Scientist: The target is a bacterial general stress protein with an FMN-binding split barrel domain.

Target sequence: MSSEIIEKSSALVTRSFTGVLGTVDENGVPQLKAMIKTSATGLKEFWFCSNTSSRRVVHIQRNPNASLYFYDEKTFEGLMLTGKAEVSYDDAKRKEFWNDGMKIYYPLGCTDPDFALIKFTAVRGNYYHGLKNTDFDI

Starting minibinder: RRKFTPEQKKILFPYFLKMLEFFGDDSKQKPKVKGLKTPEAEKALEEFLKSPLGQQFADHYLR

Predicted structure:
Amino acid sequence: MSSEIIEKSSALVTRSFTGVLGTVDENGVPQLKAMIKTSATGLKEFWFCSNTSSRRVVHIQRNPNASLYFYDEKTFEGLMLTGKAEVSYDDAKRKEFWNDGMKIYYPLGCTDPDFALIKFTAVRGNYYHGLKNTDFDI
Amino acid sequence: RRKFTPEQKKILFPYFLKMLEFFGDDSKQKPKVKGLKTPEAEKALEEFLKSPLGQQFADHYLR
């Protein structure tokens, strides 16, 4: 049962190009943004590209609590992951995610100070399908 | 890595431009993205498609 839920959650993540990142603004209000899923390791660790001055980076630097949501409107499956986000400028990760088309945004290359990464680390998940939802630890 | 035909790139290009605008919403380079010329954007798509993320993008929009 738990193995099936994790398998279905993983499949949903794999087929998703984007996920919705939830952050908490300075007034405690949840804020949502569709993010391009740059990298995912199982259900535990996700990476997104962002700009240093973006709202998400500002939110995360003040409050690391975050959520990440995936949804398939063909199957009506949903997955909410809850955990922590952090901003990273790690040289190895920026180099890993870099392609030369990104020079449009980052004229100084993969070490451009505006080139920020967001790392989301999940601790719990909730998988929804049909008339049932299941909480699980990651 | 999957290679893409000129016809496939033609299909992908308008989606790529929308993705650039979406990602660039709060970028310091927003005016440059708005003024991006077609050859520059086409070159950026070529480089993007070489990446694993670009492959996923193409799979998503060419299905």

All structures and effects on binding here are computed predictions, not measurements.

How would F48T change the binder's engagement with the target?

Colleague: Predicted engagement is about the same, so the starting sequence remains the working design. Phe48, in helix 3, only grazes target Asn99. Threonine hydrogen-bonds to it, but binder Leu53 loses its packing against target Phe17 and Thr38, which may offset the gain.

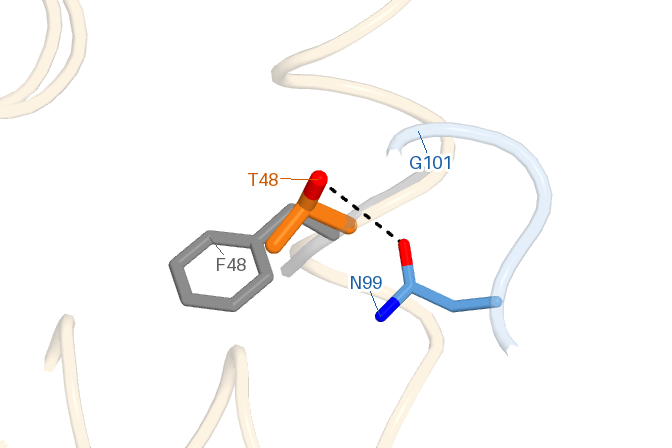
F48T beside target Asn99 and Gly101, with the old side chain gray, the new one orange and target residues blue. The close-ups each come from a single predicted structure, whose polar contacts are dashed; some don't hold up in repeat predictions, and the text doesn't count them.

Scientist: Following L53F, how does the binder compare with the working design?

Colleague: It is predicted to bind far worse. Leu53, in helix 4, rests against target Phe17, Ile36 and Thr38. Phenylalanine keeps the first two and loses Thr38. Both side chains are hydrophobic, so the rigid ring is probably the wrong shape here.

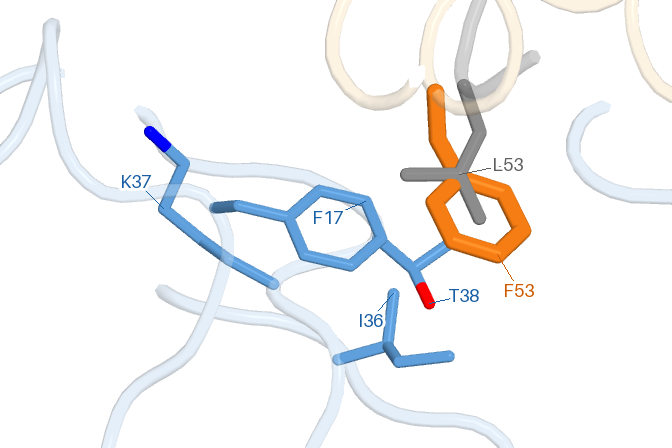
L53F with target Phe17, Ile36, Lys37 and Thr38.

Scientist: Are F22E, S27Y and S51Y together likely to help or hurt the interaction?

Colleague: They are expected to hurt it badly. Tyr27, in helix 2, packs against target Asn51, Tyr105 and Tyr106, where serine only brushes Asn51. The binder's loop residue Tyr51 keeps target Asn99 and adds Trp98. In helix 1, however, Glu22 gives up phenylalanine's packing against target Ala34 and hardly reaches Lys33. That loss may outweigh the additions, though the tyrosines could also be at fault.

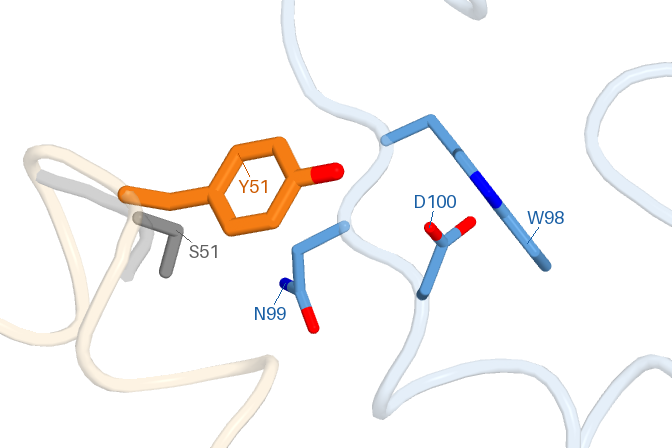
S51Y with target Trp98, Asn99 and Asp100.

Scientist: In what direction, if any, would L20W, E21L and F23D move binding?

Colleague: Sharply downward, in the prediction. All sit in helix 1, where position 21 has no steady contact either way. Trp20 trades target Ile104 for Met102 and loses the backbone hydrogen bond to Tyr105. Asp23 replaces aromatic packing against target Cys49 and Tyr105 with a hydrogen bond to Ser50 and a salt bridge to Arg56. The binder shifts, and its Val33 and Leu36 lose their packing too. The new polar contacts seem a poor exchange for the hydrophobic ones.

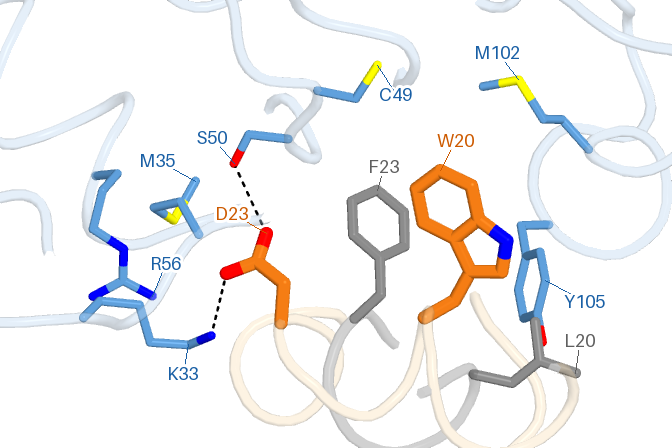
F23D and L20W amid target residues including Cys49, Ser50, Arg56, Met102 and Tyr105.

Scientist: What is the expected affinity change for the D26S variant?

Colleague: A predicted decrease. The binder's loop residue Asp26 lies against target Ser54, hydrogen-bonds to the Arg55 backbone and forms a salt bridge with Arg56. Serine, shorter and uncharged, holds none of these. Binder Lys30 picks up target Tyr105 and Asp114, apparently without making up the difference.

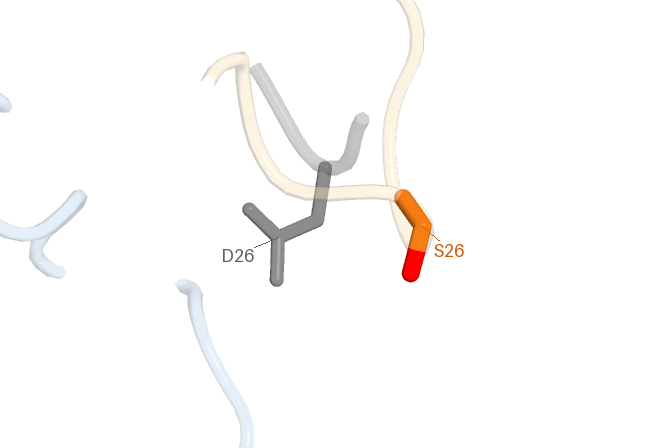
D26S, with the old binder laid onto the new pose and no target residue close enough to draw.

Scientist: How would F23D, F48I and F57E change engagement?

Colleague: They greatly weaken predicted engagement. The binder cannot be placed reliably, so there are no new contacts to interpret. The variant removes the rings that meet target Cys49 and Tyr105 from position 23, and target Phe17 from position 57, while position 48 has little contact to lose. Putting charges at those hydrophobic sites is a plausible cause.

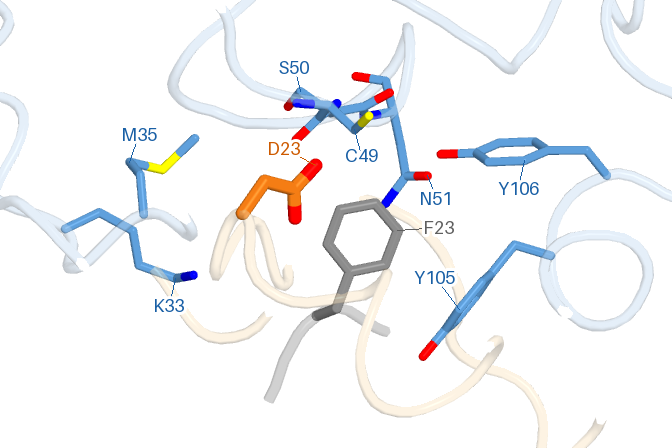
F23D laid onto the earlier design's pose, near target residues including Met35, Cys49 and Tyr105.

Scientist: With D25G and F57H, how does the binder compare with the working design?

Colleague: Its modelled binding is far worse. Loop position 25 has no steady contact before or after. His57, in helix 4, still meets target Phe17, but binder Met19 loses target Ile36. Histidine is more polar than phenylalanine and glycine may loosen the loop, so either could contribute.

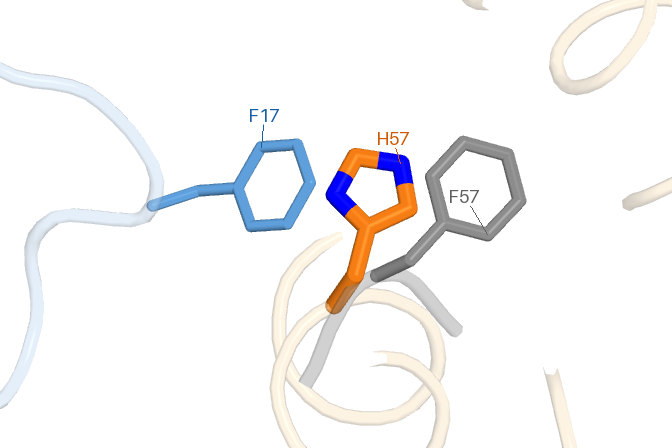
F57H beside target Phe17.

Scientist: Is F57V alone likely to help or hurt?

Colleague: It is predicted to hurt. Valine still touches target Phe17, but binder Met19 loses both Phe17 and Ile36, and binder Asp26 comes off target Ser54. New hydrogen bonds from the binder's loop to target Lys33 and Ser50 don't appear to compensate. The large ring may support the whole hydrophobic cluster around Phe17.

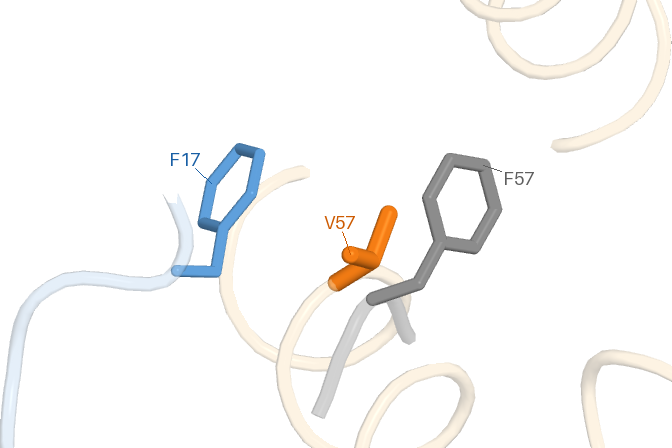
F57V beside target Phe17.

Scientist: Which way, if any, would F22R move binding?

Colleague: Downward, by the prediction. Phe22 sits against target Ala34, whereas arginine only skims it, and binder Asp26 again loses target Ser54. A small nonpolar patch probably suits a ring better than a charged side chain, which also fits the variant containing F22E.

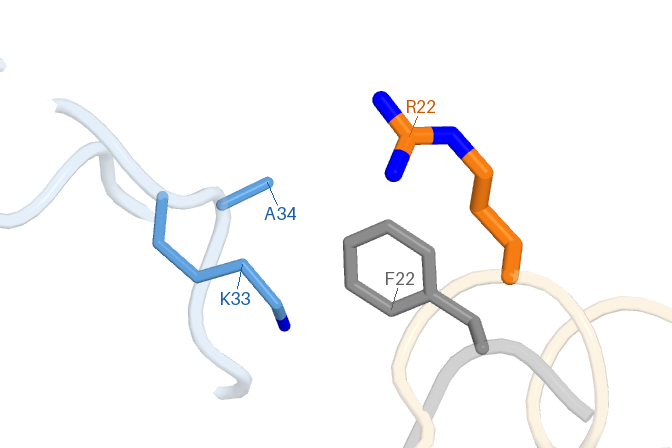
F22R with target Lys33 and Ala34.

Scientist: What affinity change is expected from K32R, E47D and F48T?

Colleague: A predicted increase, and this variant becomes the working design. Lys32, in helix 2, scarcely reaches target Ile104. Arginine, with its branched hydrogen-bond donor group, engages the backbone of Ile104 and Tyr105 and lies against Pro107. Asp47, like the glutamate it replaces, sits by the like-charged target Asp100, and Thr48 hydrogen-bonds to target Asn99.

Elsewhere on the binder, Asp25 takes over the salt bridge to target Arg56 from Asp26, which moves from target Ser54 to Ser53. Lys28 pairs with target Asp114, and Leu53 loses target Phe17. Since F48T alone makes little difference, arginine is a tempting explanation, but this variant doesn't isolate it.

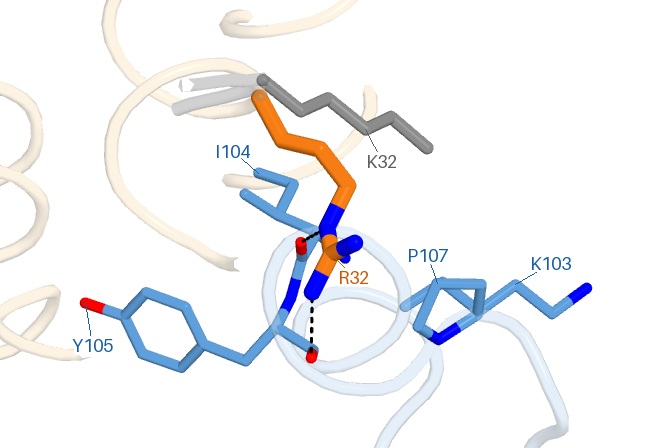
K32R with target Lys103, Ile104, Tyr105 and Pro107.

Scientist: How would M19L and F57K change engagement?

Colleague: Computed engagement becomes far weaker, with no dependable placement of the binder. In the working design, Met19 in helix 1 contacts target Phe17 and Ile36, and binder Phe57 also meets Phe17. A branched side chain and a positive charge arriving together may disrupt that cluster, though their shares can't be separated.

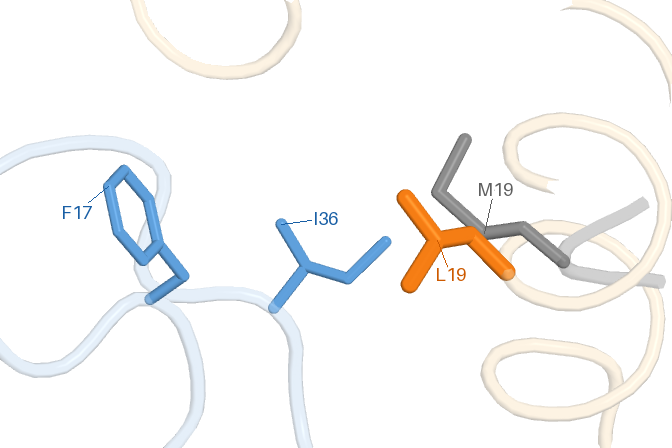
M19L with target Phe17 and Ile36.

Scientist: Following P31E and L53M, how does the binder compare with the working design?

Colleague: It is predicted to bind better, and both changes are kept. Met53 holds on to target Ile36, gives up Thr38 and regains Phe17. Its flexible chain may fit where phenylalanine's ring fits poorly. Binder Ser51 gains a hydrogen bond to target Asn99, while binder Lys28 loses its salt bridge. Position 31 has no steady contact either way, but removing proline could stabilize helix 2, so either change may be responsible.

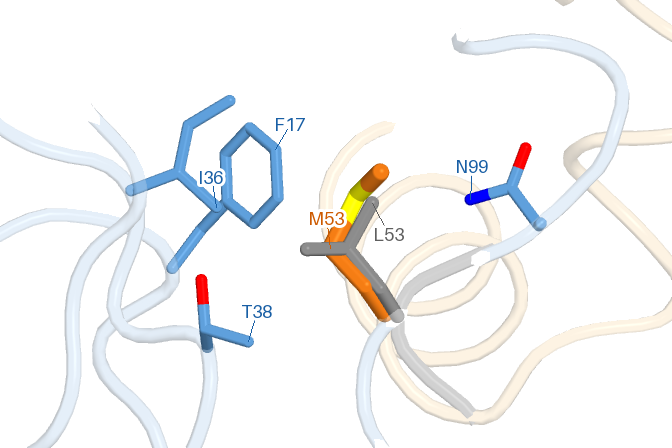
L53M with target Phe17, Ile36, Thr38 and Asn99.

Scientist: Is R32G likely to help or hurt the interaction?

Colleague: It is expected to hurt, so arginine stays. Glycine loses the hydrogen bonds to the backbone of target Ile104 and Tyr105, along with the packing against Pro107. Binder Gly24 and Gln29 also lose hydrogen bonds to Tyr105. Despite some new contacts elsewhere, this suggests that Arg32 helps secure the region, although glycine may also weaken the helix.

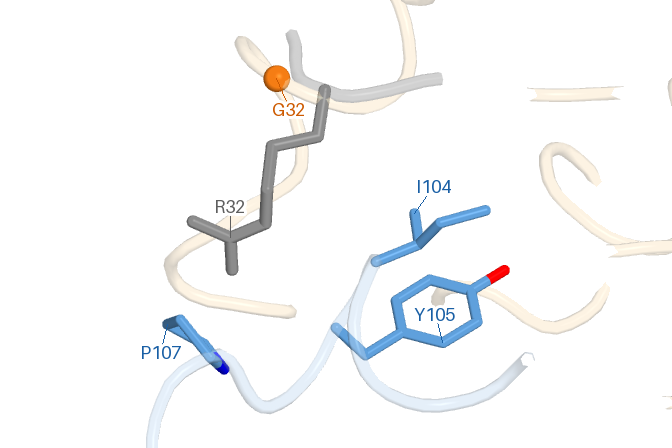
R32G with target Ile104, Tyr105 and Pro107.

Scientist: In what direction, if any, would G24A move binding?

Colleague: Upward, in the prediction, and the change joins the working design. This loop position keeps its backbone hydrogen bond to target Tyr105. Binder Gln29 switches from hydrogen bonding to packing with target Asn51, and binder Leu20 loses target Ile104. Those contacts don't explain the gain. Alanine may restrict the loop to a useful shape.

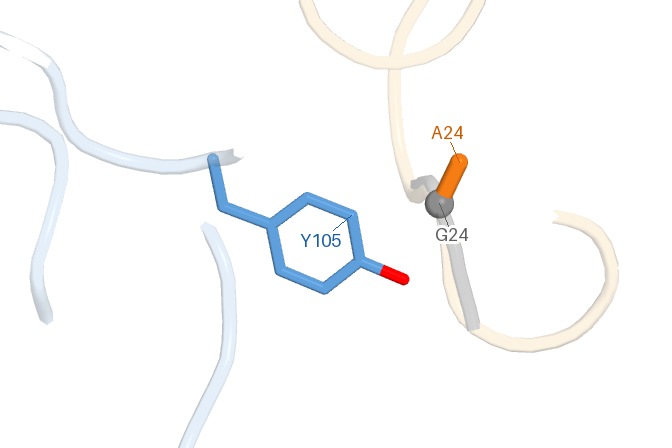
G24A beside target Tyr105.

Scientist: What is the expected affinity change for A24D with V33G?

Colleague: A large predicted decrease. Asp24 exchanges the backbone hydrogen bond to target Tyr105 for a salt bridge with Arg56. Gly33, in helix 2, loses valine's light touch on target Ile104 and Tyr105. Binder Leu20 and Phe22 gain contacts, but Phe23, Asp25 and Gln56 lose theirs with target Met35, the Asn51 backbone and Lys37, respectively. A redirected loop or a less stable helix could be the cause.

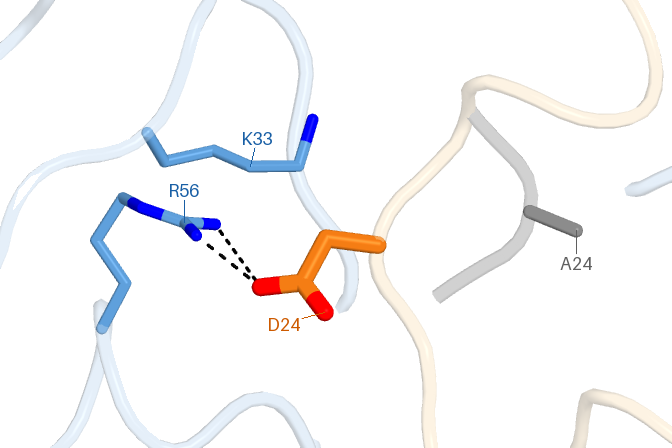
A24D with target Lys33 and Arg56, the old binder laid onto the new pose.

Scientist: How would E46D change engagement?

Colleague: Predicted engagement is essentially unchanged, and Glu46 stays. Neither residue makes a lasting target contact from this spot in helix 3, and the charge is the same.

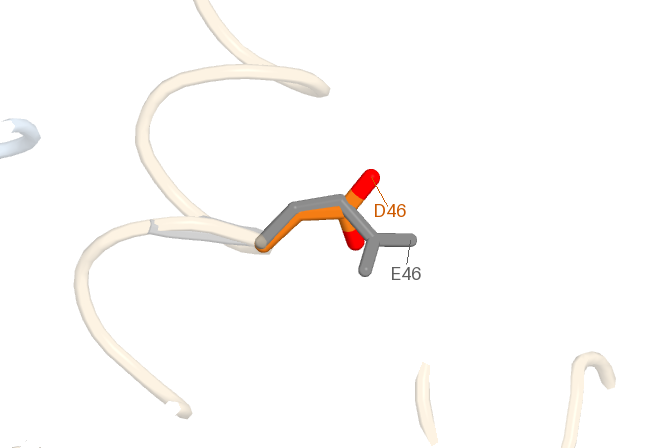
E46D, with no target residue close enough to draw.

Scientist: Which design comes out best overall?

Colleague: The one carrying G24A, P31E, K32R, E47D, F48T and L53M. It is predicted to bind far better than the start, with a confidently modelled interface.

Final sequence: RRKFTPEQKKILFPYFLKMLEFFADDSKQKERVKGLKTPEAEKALEDTLKSPMGQQFADHYLR

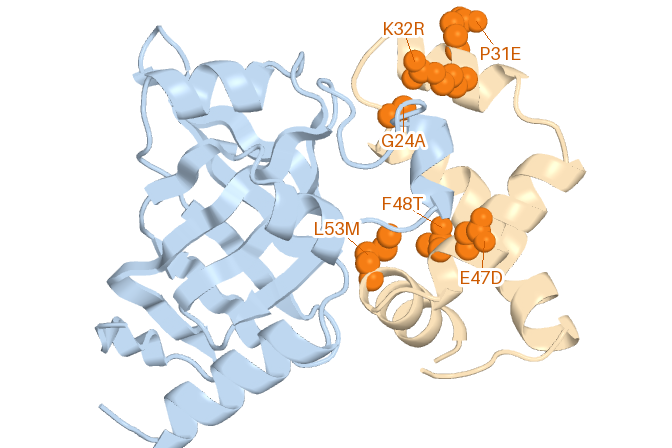
The final complex, with the target pale blue, the binder pale orange and side chains that differ from the start as orange spheres.

Scientist: What does this target want from a binder?

Colleague: The predictions favor a hydrophobic cluster around target Phe17, supplied by binder Met19, Met53, Phe57, His60 and Tyr61, with both methionines also reaching target Ile36. Position 53 seems to suit a nonaromatic hydrophobic chain, and position 57 a nonpolar ring. They also favor phenylalanine at binder position 22, against target Ala34, and at 23, against target Ala34, Met35, Ile36 and Tyr105. Binder Leu20, Leu36 and Ala44 add nonpolar cover for target Ile104 and Tyr105.

Around that core, they favor binder Arg32 reaching the target backbone at Tyr105, and a loop of Ala24, Asp25 and Asp26 whose acids face target Asn51, Ser53 and Arg56. Binder Thr48 and Ser51 offer hydrogen bonds to target Asn99, though threonine alone brings no clear gain.

They argue against charges at binder positions 22, 23 and 57, although the evidence for the latter two comes from combined changes. They also disfavor phenylalanine at 53, valine at 57, serine at 26 and glycine at 32. A new hydrogen bond or salt bridge is worth weighing against the packing lost with it, since several variants gain one and still fall in predicted binding.